# Mutating a nanobody against an Actinokineospora HotDog protein

The target is a HotDog ACOT-type domain-containing protein from Actinokineospora.

Target sequence: MFGSGRGTLLLELVDDVAWATAARHANGHAVTVTVEHMIFKNPTWAGDVVTAFAQVEGTGRTSMDIGVYVTAQRGASERVPVAEAHLVFVAVDSEGNPRTVPGVYPETEAEYAAARAVEIRREHRKTLRGALEQAR

Starting nanobody, numbered sequentially rather than by an antibody scheme: QVQLQESGGGLVQAGGSLRLSCAASGYSISGYGMGWYRQAPGKEREFVAAISRRDFPVYADSVKGRFTISRDNAKNTVYLQMNSLKPEDTAVYYCAAHRLSIFGPDYWGQGTQVTVSS

Computed backbone of the complex, before any changes:
């Protein structure tokens, strides 16, 4: 576990935790196809204990939408949010071909909200691409 | 040129243990994910375990709790500790390097046979 708050190390942590979460859901290898965005909420300093939580928030046929939530704690202080990221992974077989993944079934209010956010992001991704093409 | 060499396979009775090693040459494993796959006769190669560059492990459901993947970057080696072996674990085990995340494993070892007798 590292204690540095440098941005490059944070991105690596986010990608690693997201990958592990996607690979566990897929019961196999998964690859990153999109980093939709990452939002830095609060700074970190050396000596902070940084914790990342990741979950599968939505699925397509072969894809998984992963939310990553990073917090930090200094000594006995209250844990504060540091970063939030949303990534898309695709499950692949041993030959690198996409393969199907199990669905995700929300149970809590927070999980339903996350699923709704996935649908919003997917739709806005399509709309943004169209708007940018029209602006050319 | 990158090469991966597995060792440690063999014949073992059910309930026994084996430790597989995968020595890499031609690159440093410290910057990459590493994995183990296996192939039983007549079946497709399947995922067993993988470990990220920051030592986050992932296991197939069929081996979770019995197998442990680890790495030693100083020795440029990845390990698979296999405990409580079952006859269905019989397969050729392959080490793999996951250098590029958008493609499958970049490099494969030659494989080592694990045979579990009942």

All structures and outcomes here are computed predictions, untested by experiment.

## Gly104Ser

Gly104, in the binder's CDR3, only grazes target His29. Is Gly104Ser an upgrade?

No, it is predicted to be a large downgrade, and the starting design remains the incumbent. No reliable pose emerges, so contacts cannot explain the loss. The loop may, in this context, depend on glycine's flexibility.

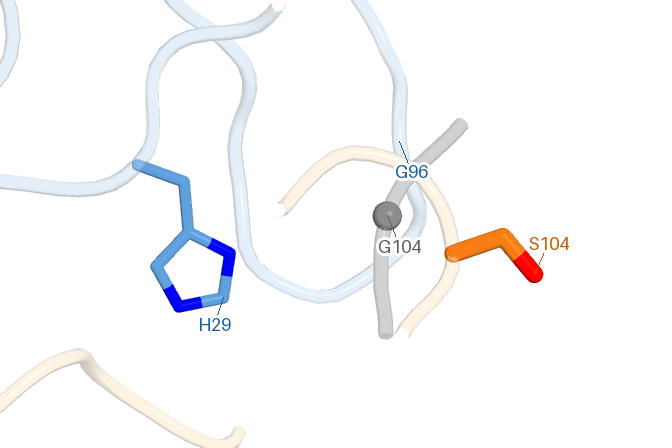
Gly104Ser near target His29 and Gly96, with the old side chain gray, the new one orange and target residues blue. Throughout, dashed lines are the polar contacts of just the one model drawn; the text goes by what most predictions agree on, which may be fewer bonds.

## Tyr59Gln

Tyr59, in CDR2, brushes target Asn27. Should I expect Tyr59Gln to boost binding?

Yes, a boost is predicted, and this design becomes the incumbent. The smaller, polar Gln59 makes the same marginal contact, which leaves the gain unexplained.

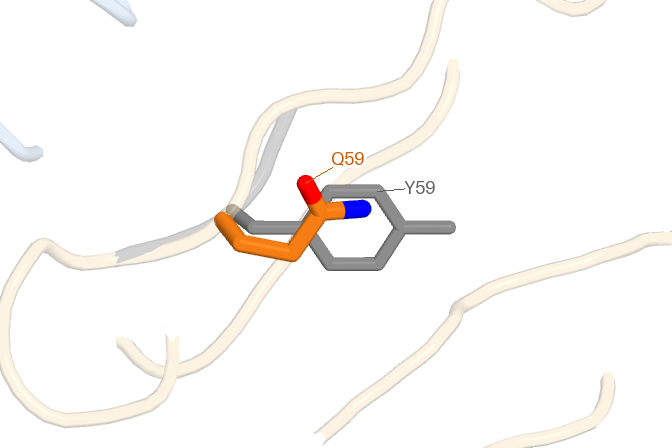
Tyr59Gln, with no target residue near enough to draw.

## Ser101Tyr

Ser101, in CDR3, has no lasting contact with the target. Can I order Ser101Tyr without worrying about losing binding?

No, binding is expected to drop, so the incumbent stays. Tyr101 makes a backbone hydrogen bond with target Asp15 and rests against target Trp19, but the pose shifts. Despite new framework contacts, binder Phe47 leaves target Asn27 and Gly28, and binder Arg54 loses its salt bridge to target Glu12. Accommodating the ring may cost more than it returns here.

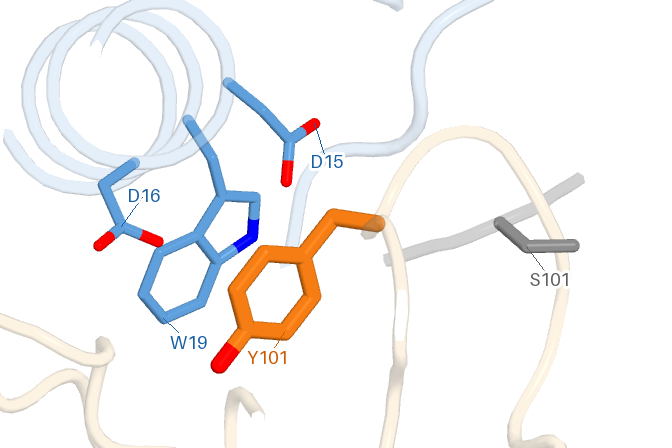
Ser101Tyr beside target Asp15, Asp16 and Trp19.

## Pro57Ile

Pro57, in CDR2, forms a backbone hydrogen bond with target Arg24. What happens to binding if we go with Pro57Ile?

Nothing really: predicted binding is roughly unchanged, and the incumbent keeps proline. Ile57 makes no steady contact, and binder Asp61 loses its backbone hydrogen bond to target Asn27, suggesting that neither bond is essential.

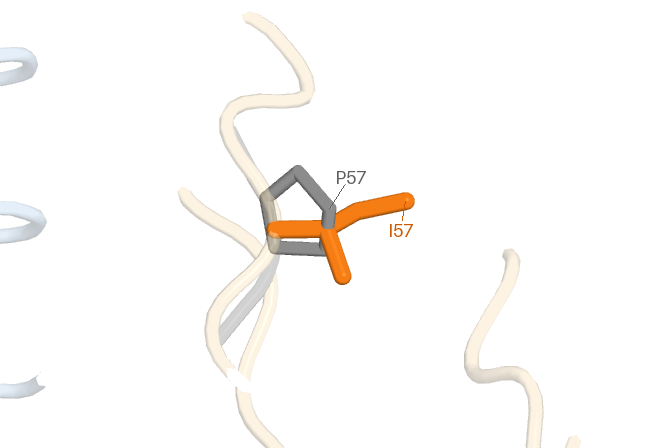
Pro57Ile, with no target residue in drawing range.

## Arg54Pro, Val58Asp and Gln59Tyr

In CDR2, Arg54 lies against target Glu12, Leu13 and Asp16, with a salt bridge to the first and a backbone hydrogen bond to the last. Binder Val58 nestles among target Trp19, Ala20, Ala23 and Arg24, while binder Gln59 grazes target Asn27. Is combining Arg54Pro, Val58Asp and Gln59Tyr an upgrade?

No, the prediction is a steep downgrade, and the incumbent stands. There is no trustworthy pose. Losing a salt bridge and putting a charge on a largely nonpolar helix face could both hurt, and the design also undoes the favorable change at position 59.

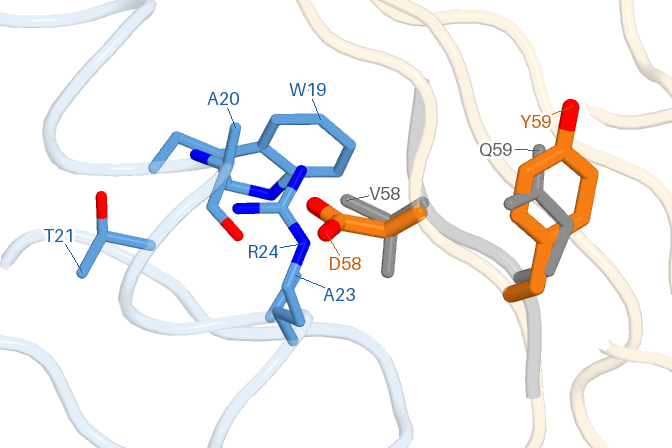
Val58Asp and Gln59Tyr laid onto the earlier pose, near target Trp19, Ala20, Thr21, Ala23 and Arg24.

## His98Trp

His98, in CDR3, sits against target His29. Should I expect His98Trp to boost binding?

Yes, modelled binding improves, making this the new incumbent. Trp98 keeps that contact and also reaches target Trp19, although binder Phe47 loses touch with target Asn27. The broader indole probably helps by spanning two target rings, one on a helix and one on a loop.

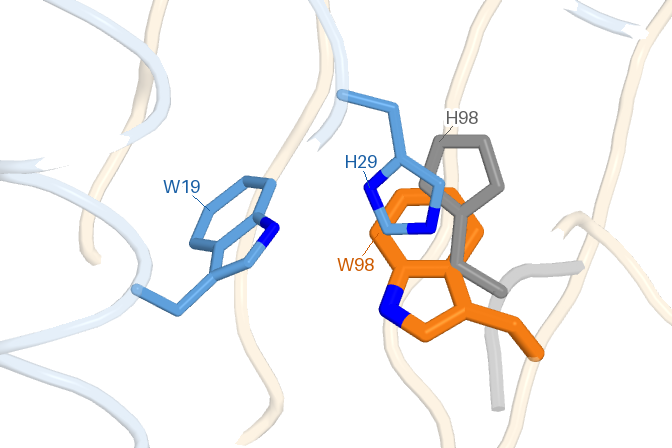
His98Trp with target Trp19 and His29.

## Ala50Tyr, Ser52Trp and Leu100Glu

In CDR2, Ala50 touches target Trp19, and Ser52 touches target Asp16 and Trp19. CDR3's Leu100 skims target Asp15. Can I order Ala50Tyr, Ser52Trp and Leu100Glu without worrying about losing binding?

No, predicted binding falls sharply, and none is kept. The design finds no convincing pose. Two bulky rings may crowd target Trp19, and the glutamate may repel target Asp15, but these effects cannot be separated.

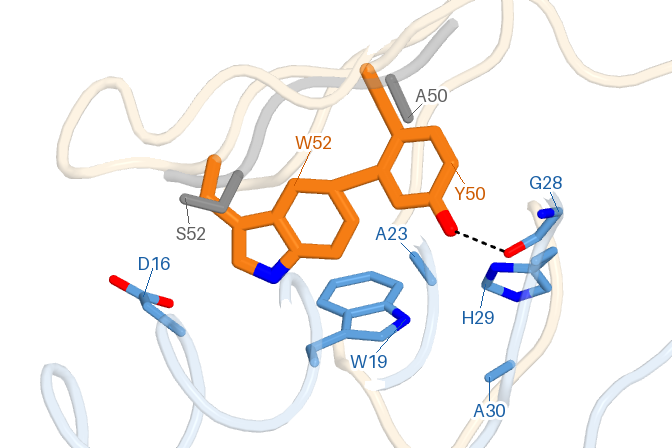
Ala50Tyr and Ser52Trp among target Asp16, Trp19, Ala23, Gly28, His29 and Ala30.

## Ser101Tyr, Gly104Arg and Pro105Phe

In CDR3, Ser101 has no steady partner, Gly104 grazes target His29, Val31 and Gly96, and binder Pro105 brushes target His29 and Ser94. What happens to binding if we go with Ser101Tyr, Gly104Arg and Pro105Phe?

It is predicted to improve, and all three enter the incumbent. Tyr101 hydrogen-bonds to target Asp15 and leans on target Thr32, Phe105 settles against target His29 and Ser94, and Arg104 only skims target Glu95 and Gly96. Elsewhere, binder Phe103 gains target Val92, while binder Arg53 loses its salt bridge to target Asp16.

Fuller CDR3 packing may explain the gain, though no single mutation can claim it. Ser101Tyr alone is unfavorable in an earlier design, so its effect may depend on its neighbors.

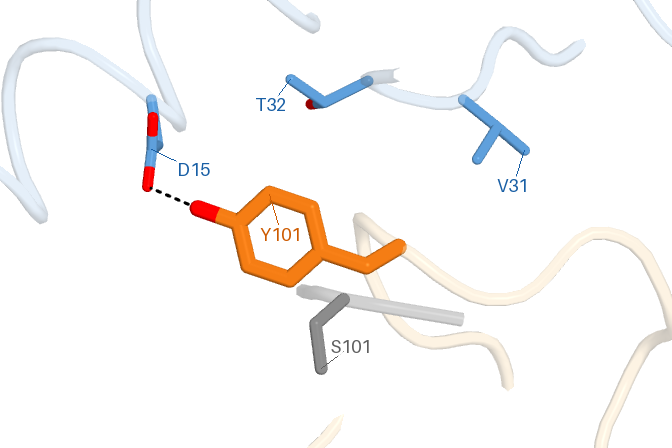
Ser101Tyr near target Asp15, Val31 and Thr32.

## Phe56Leu

Phe56, in CDR2, covers the target's helical Leu13, Asp16 and Val17. Is Phe56Leu an upgrade?

No, it is more of a predicted sidegrade, so phenylalanine stays. Leu56 trades target Leu13 for Ala20 and keeps the other contacts. Target Asp16 gains a hydrogen bond with binder Ser52 and loses one with binder Arg54. Either hydrophobic side chain seems adequate for this patch.

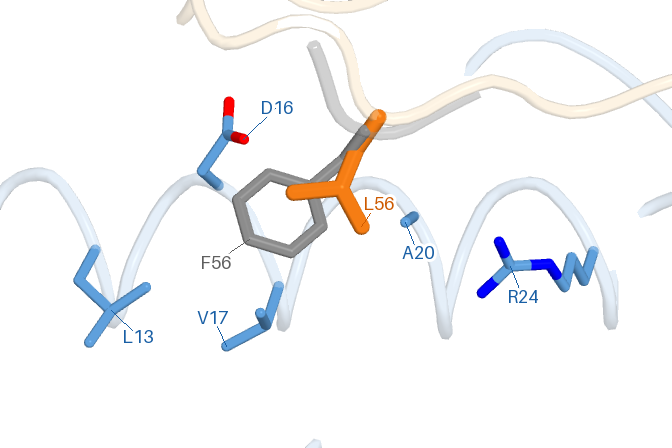
Phe56Leu beside target Leu13, Asp16, Val17, Ala20 and Arg24.

## Trp98Ser

CDR3's Trp98 spans target Trp19 and His29. Should I expect Trp98Ser to boost binding?

No, expect a decline, and the incumbent keeps tryptophan. Ser98 holds neither ring, binder Leu100 loses target Asp15, and binder Tyr101 loses target Asp15 and Thr32. New salt bridges from binder Arg53 to target Asp15 and Asp16 do not compensate. The indole probably both covers the target and braces CDR3.

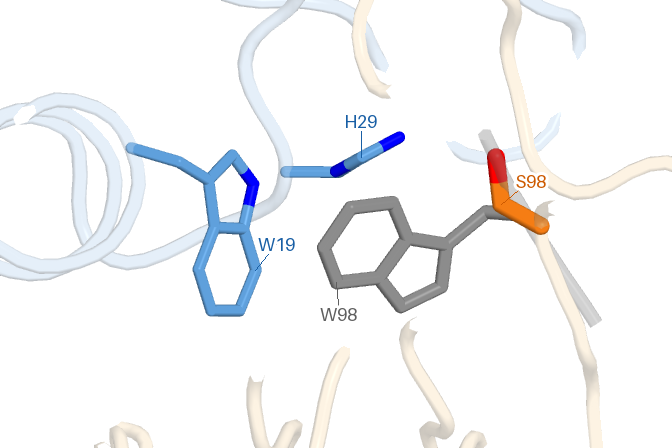
Trp98Ser with target Trp19 and His29.

## Ser52His, Val58Glu and Arg99Leu

CDR2's Ser52 meets target Asp16 and Trp19, and binder Val58 sits among target Trp19, Ala20, Ala23 and Arg24. CDR3's Arg99 has no regular contact. Can I order Ser52His, Val58Glu and Arg99Leu without worrying about losing binding?

No, computed binding drops steeply, and the incumbent is unchanged. Without a dependable pose the cause is uncertain, but bulk at position 52 and an acid at 58 each echo an earlier heavy loss.

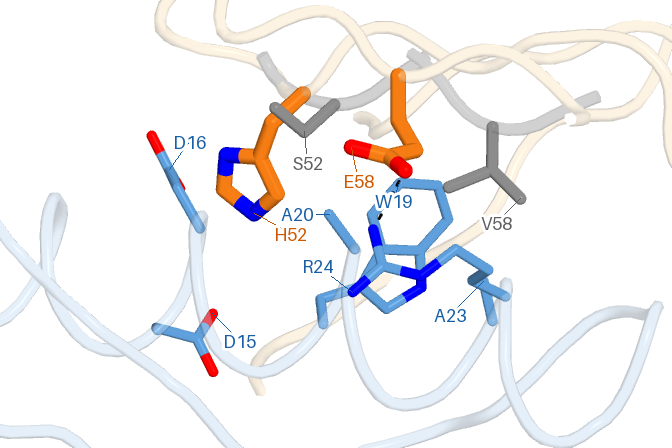
Val58Glu and Ser52His near target Asp15, Asp16, Trp19, Ala20, Ala23 and Arg24.

## Ile102Gln

Ile102, in CDR3, just reaches target Val31. What happens to binding if we go with Ile102Gln?

Predicted binding stays about level, and the mutation is not adopted. Gln102 is equally peripheral, which may be why the swap is tolerated, even though binder Leu100 and Tyr101 lose interactions with target Asp15 and binder Arg54 loses its hydrogen bond to target Asp16.

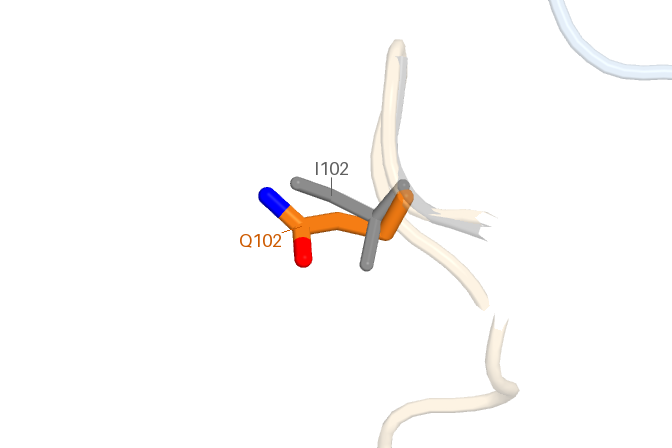
Ile102Gln, with no target residue close enough to show.

## Phe56His, Val58Trp and Trp98His

CDR2's Phe56 and Val58 cover the target's helical surface from Leu13 to Arg24, while CDR3's Trp98 bridges target Trp19 and His29. Is combining Phe56His, Val58Trp and Trp98His an upgrade?

No, it is a modelled downgrade, and the incumbent holds. The pose shifts: His56 has no steady contact, Trp58 lies on target Val17 and Ala20, and His98 touches target Trp19 and hydrogen-bonds to target Asp15. Binder Glu44 also nears the like-charged target Asp93. Disrupted hydrophobic packing is a plausible cause, though reversing the favorable His98Trp could itself account for a loss.

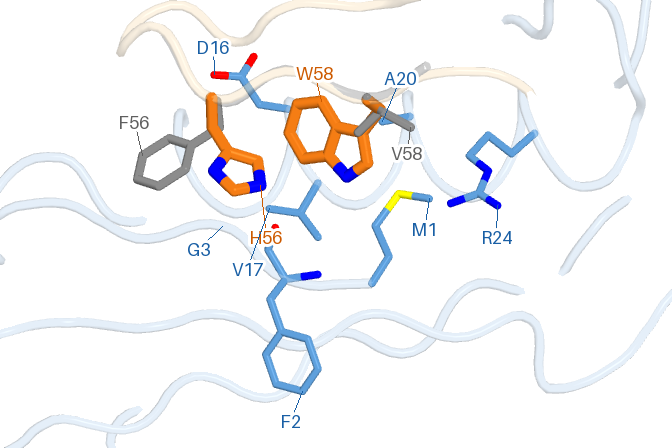
Val58Trp and Phe56His, with the old binder laid onto the new pose, near target residues including Asp16, Val17, Ala20 and Arg24.

## Trp98His, Tyr101Ser and Arg104Gly

In CDR3, Trp98 contacts target Trp19 and His29, Tyr101 engages target Asp15 and Thr32, and Arg104 skims target Glu95 and Gly96. Should I expect Trp98His, Tyr101Ser and Arg104Gly to boost binding?

No, expect a large decline, so these reversions are discarded. His98 still touches both rings, but Ser101 only grazes target Val31, and Gly104 has no steady partner. Framework Tyr37 and Arg45 lose target Ser94. The incumbent's CDR3 residues may act together to seat the framework, and retaining Phe105 is apparently not enough.

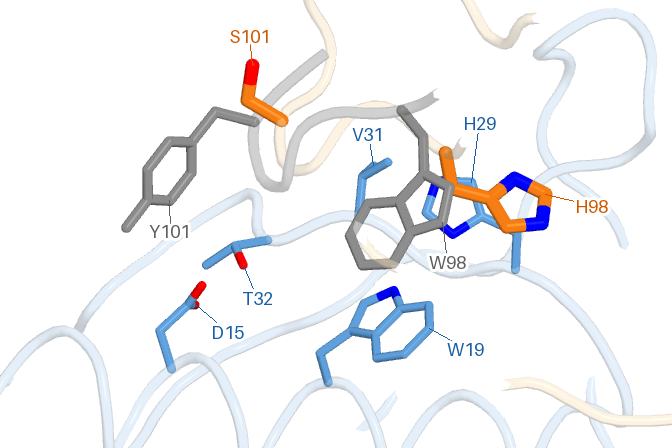
Trp98His and Tyr101Ser near target Asp15, Trp19, His29, Val31 and Thr32.

## Asp55Gly

Asp55, in CDR2, makes no consistent target contact. Can I order Asp55Gly without worrying about losing binding?

Yes, binding is predicted to hold steady, though the incumbent keeps aspartate. Gly55 also lacks a partner, while binder Ser52 gains a hydrogen bond to target Asp16. The side chain at 55 seems to contribute little.

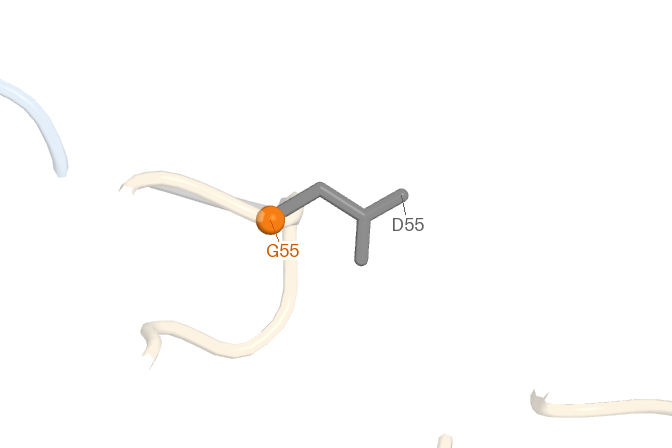
Asp55Gly, with no target residue near enough to appear.

## Ala50Leu, Phe56Leu and Trp98Tyr

CDR2's Ala50 touches target Trp19, binder Phe56 covers target Leu13, Asp16 and Val17, and CDR3's Trp98 spans target Trp19 and His29. What happens to binding if we go with Ala50Leu, Phe56Leu and Trp98Tyr?

Very little changes in the prediction, and the incumbent stays. Leu50 and Tyr98 each contact target Trp19 and His29, while Leu56 again meets target Asp16, Val17 and Ala20. Similar nonpolar and aromatic coverage probably explains the tie.

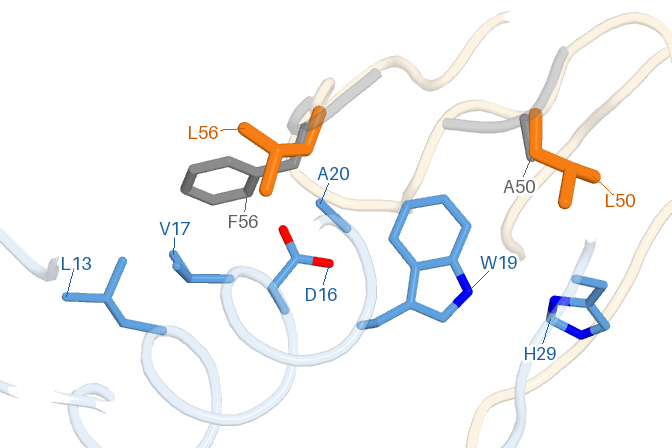
Phe56Leu and Ala50Leu among target Leu13, Asp16, Val17, Trp19, Ala20 and His29.

## Leu100Tyr, Phe103Leu and Phe105Asn

In CDR3, Leu100 rests on target Asp15 and Trp19, Phe103 on the target's strand residues Val31, Val33 and Val90 plus nearby Val92, and Phe105 on target His29 and Ser94. Is combining Leu100Tyr, Phe103Leu and Phe105Asn an upgrade?

No, it is a computed sidegrade and is not carried forward. Leu103 keeps only target Val31, and Asn105 makes just glancing contacts. However, Tyr100 hydrogen-bonds to target Asp16, and binder Arg53 gains salt bridges to target Asp15 and Asp16. Polar gains may offset the lost packing.

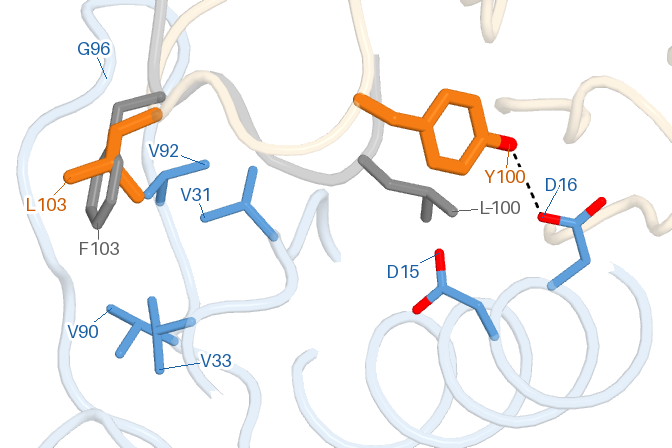
Phe103Leu and Leu100Tyr near target Asp15, Asp16, Val31, Val33, Val90, Val92 and Gly96.

## What this target wants from a binder

The best design carries Tyr59Gln, His98Trp, Ser101Tyr, Gly104Arg and Pro105Phe. Its interface is confidently modelled, and it is predicted to bind far better than the starting nanobody.

Final sequence: QVQLQESGGGLVQAGGSLRLSCAASGYSISGYGMGWYRQAPGKEREFVAAISRRDFPVQADSVKGRFTISRDNAKNTVYLQMNSLKPEDTAVYYCAAWRLYIFRFDYWGQGTQVTVSS

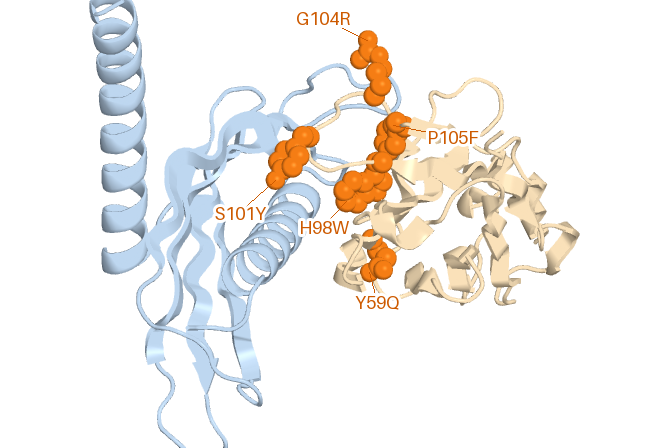
The final complex, with the target pale blue, the binder pale orange and side chains that differ from the start as orange spheres.

The predictions favor a large aromatic at binder position 98, spanning target Trp19 and His29. Tryptophan beats histidine and serine, and tyrosine is tolerated in one combination. They also favor glutamine over tyrosine at 59, for unclear reasons, and Tyr101, Arg104 and Phe105 as a set. Binder Phe103 covers the target's valine patch, though a design with less packing there and more polar contacts does about as well.

Along the target's helical face, the favored binder has phenylalanine or leucine at 56, a compact nonpolar Val58, a small Ser52, and a positive Arg54 facing target Glu12. Framework Tyr37, Arg45 and Trp108 gather around target Ser94, while framework Phe47 and Asp61 meet the loop at target Asn27. Binder positions 55, 57 and 102 tolerate the substitutions tried.

The predictions argue against serine at 98, and against Gly104Ser or Ser101Tyr alone in the original CDR3. They also disfavor bulk at 52 and acidic or oversized residues at 58, although those warnings rest on combined mutations.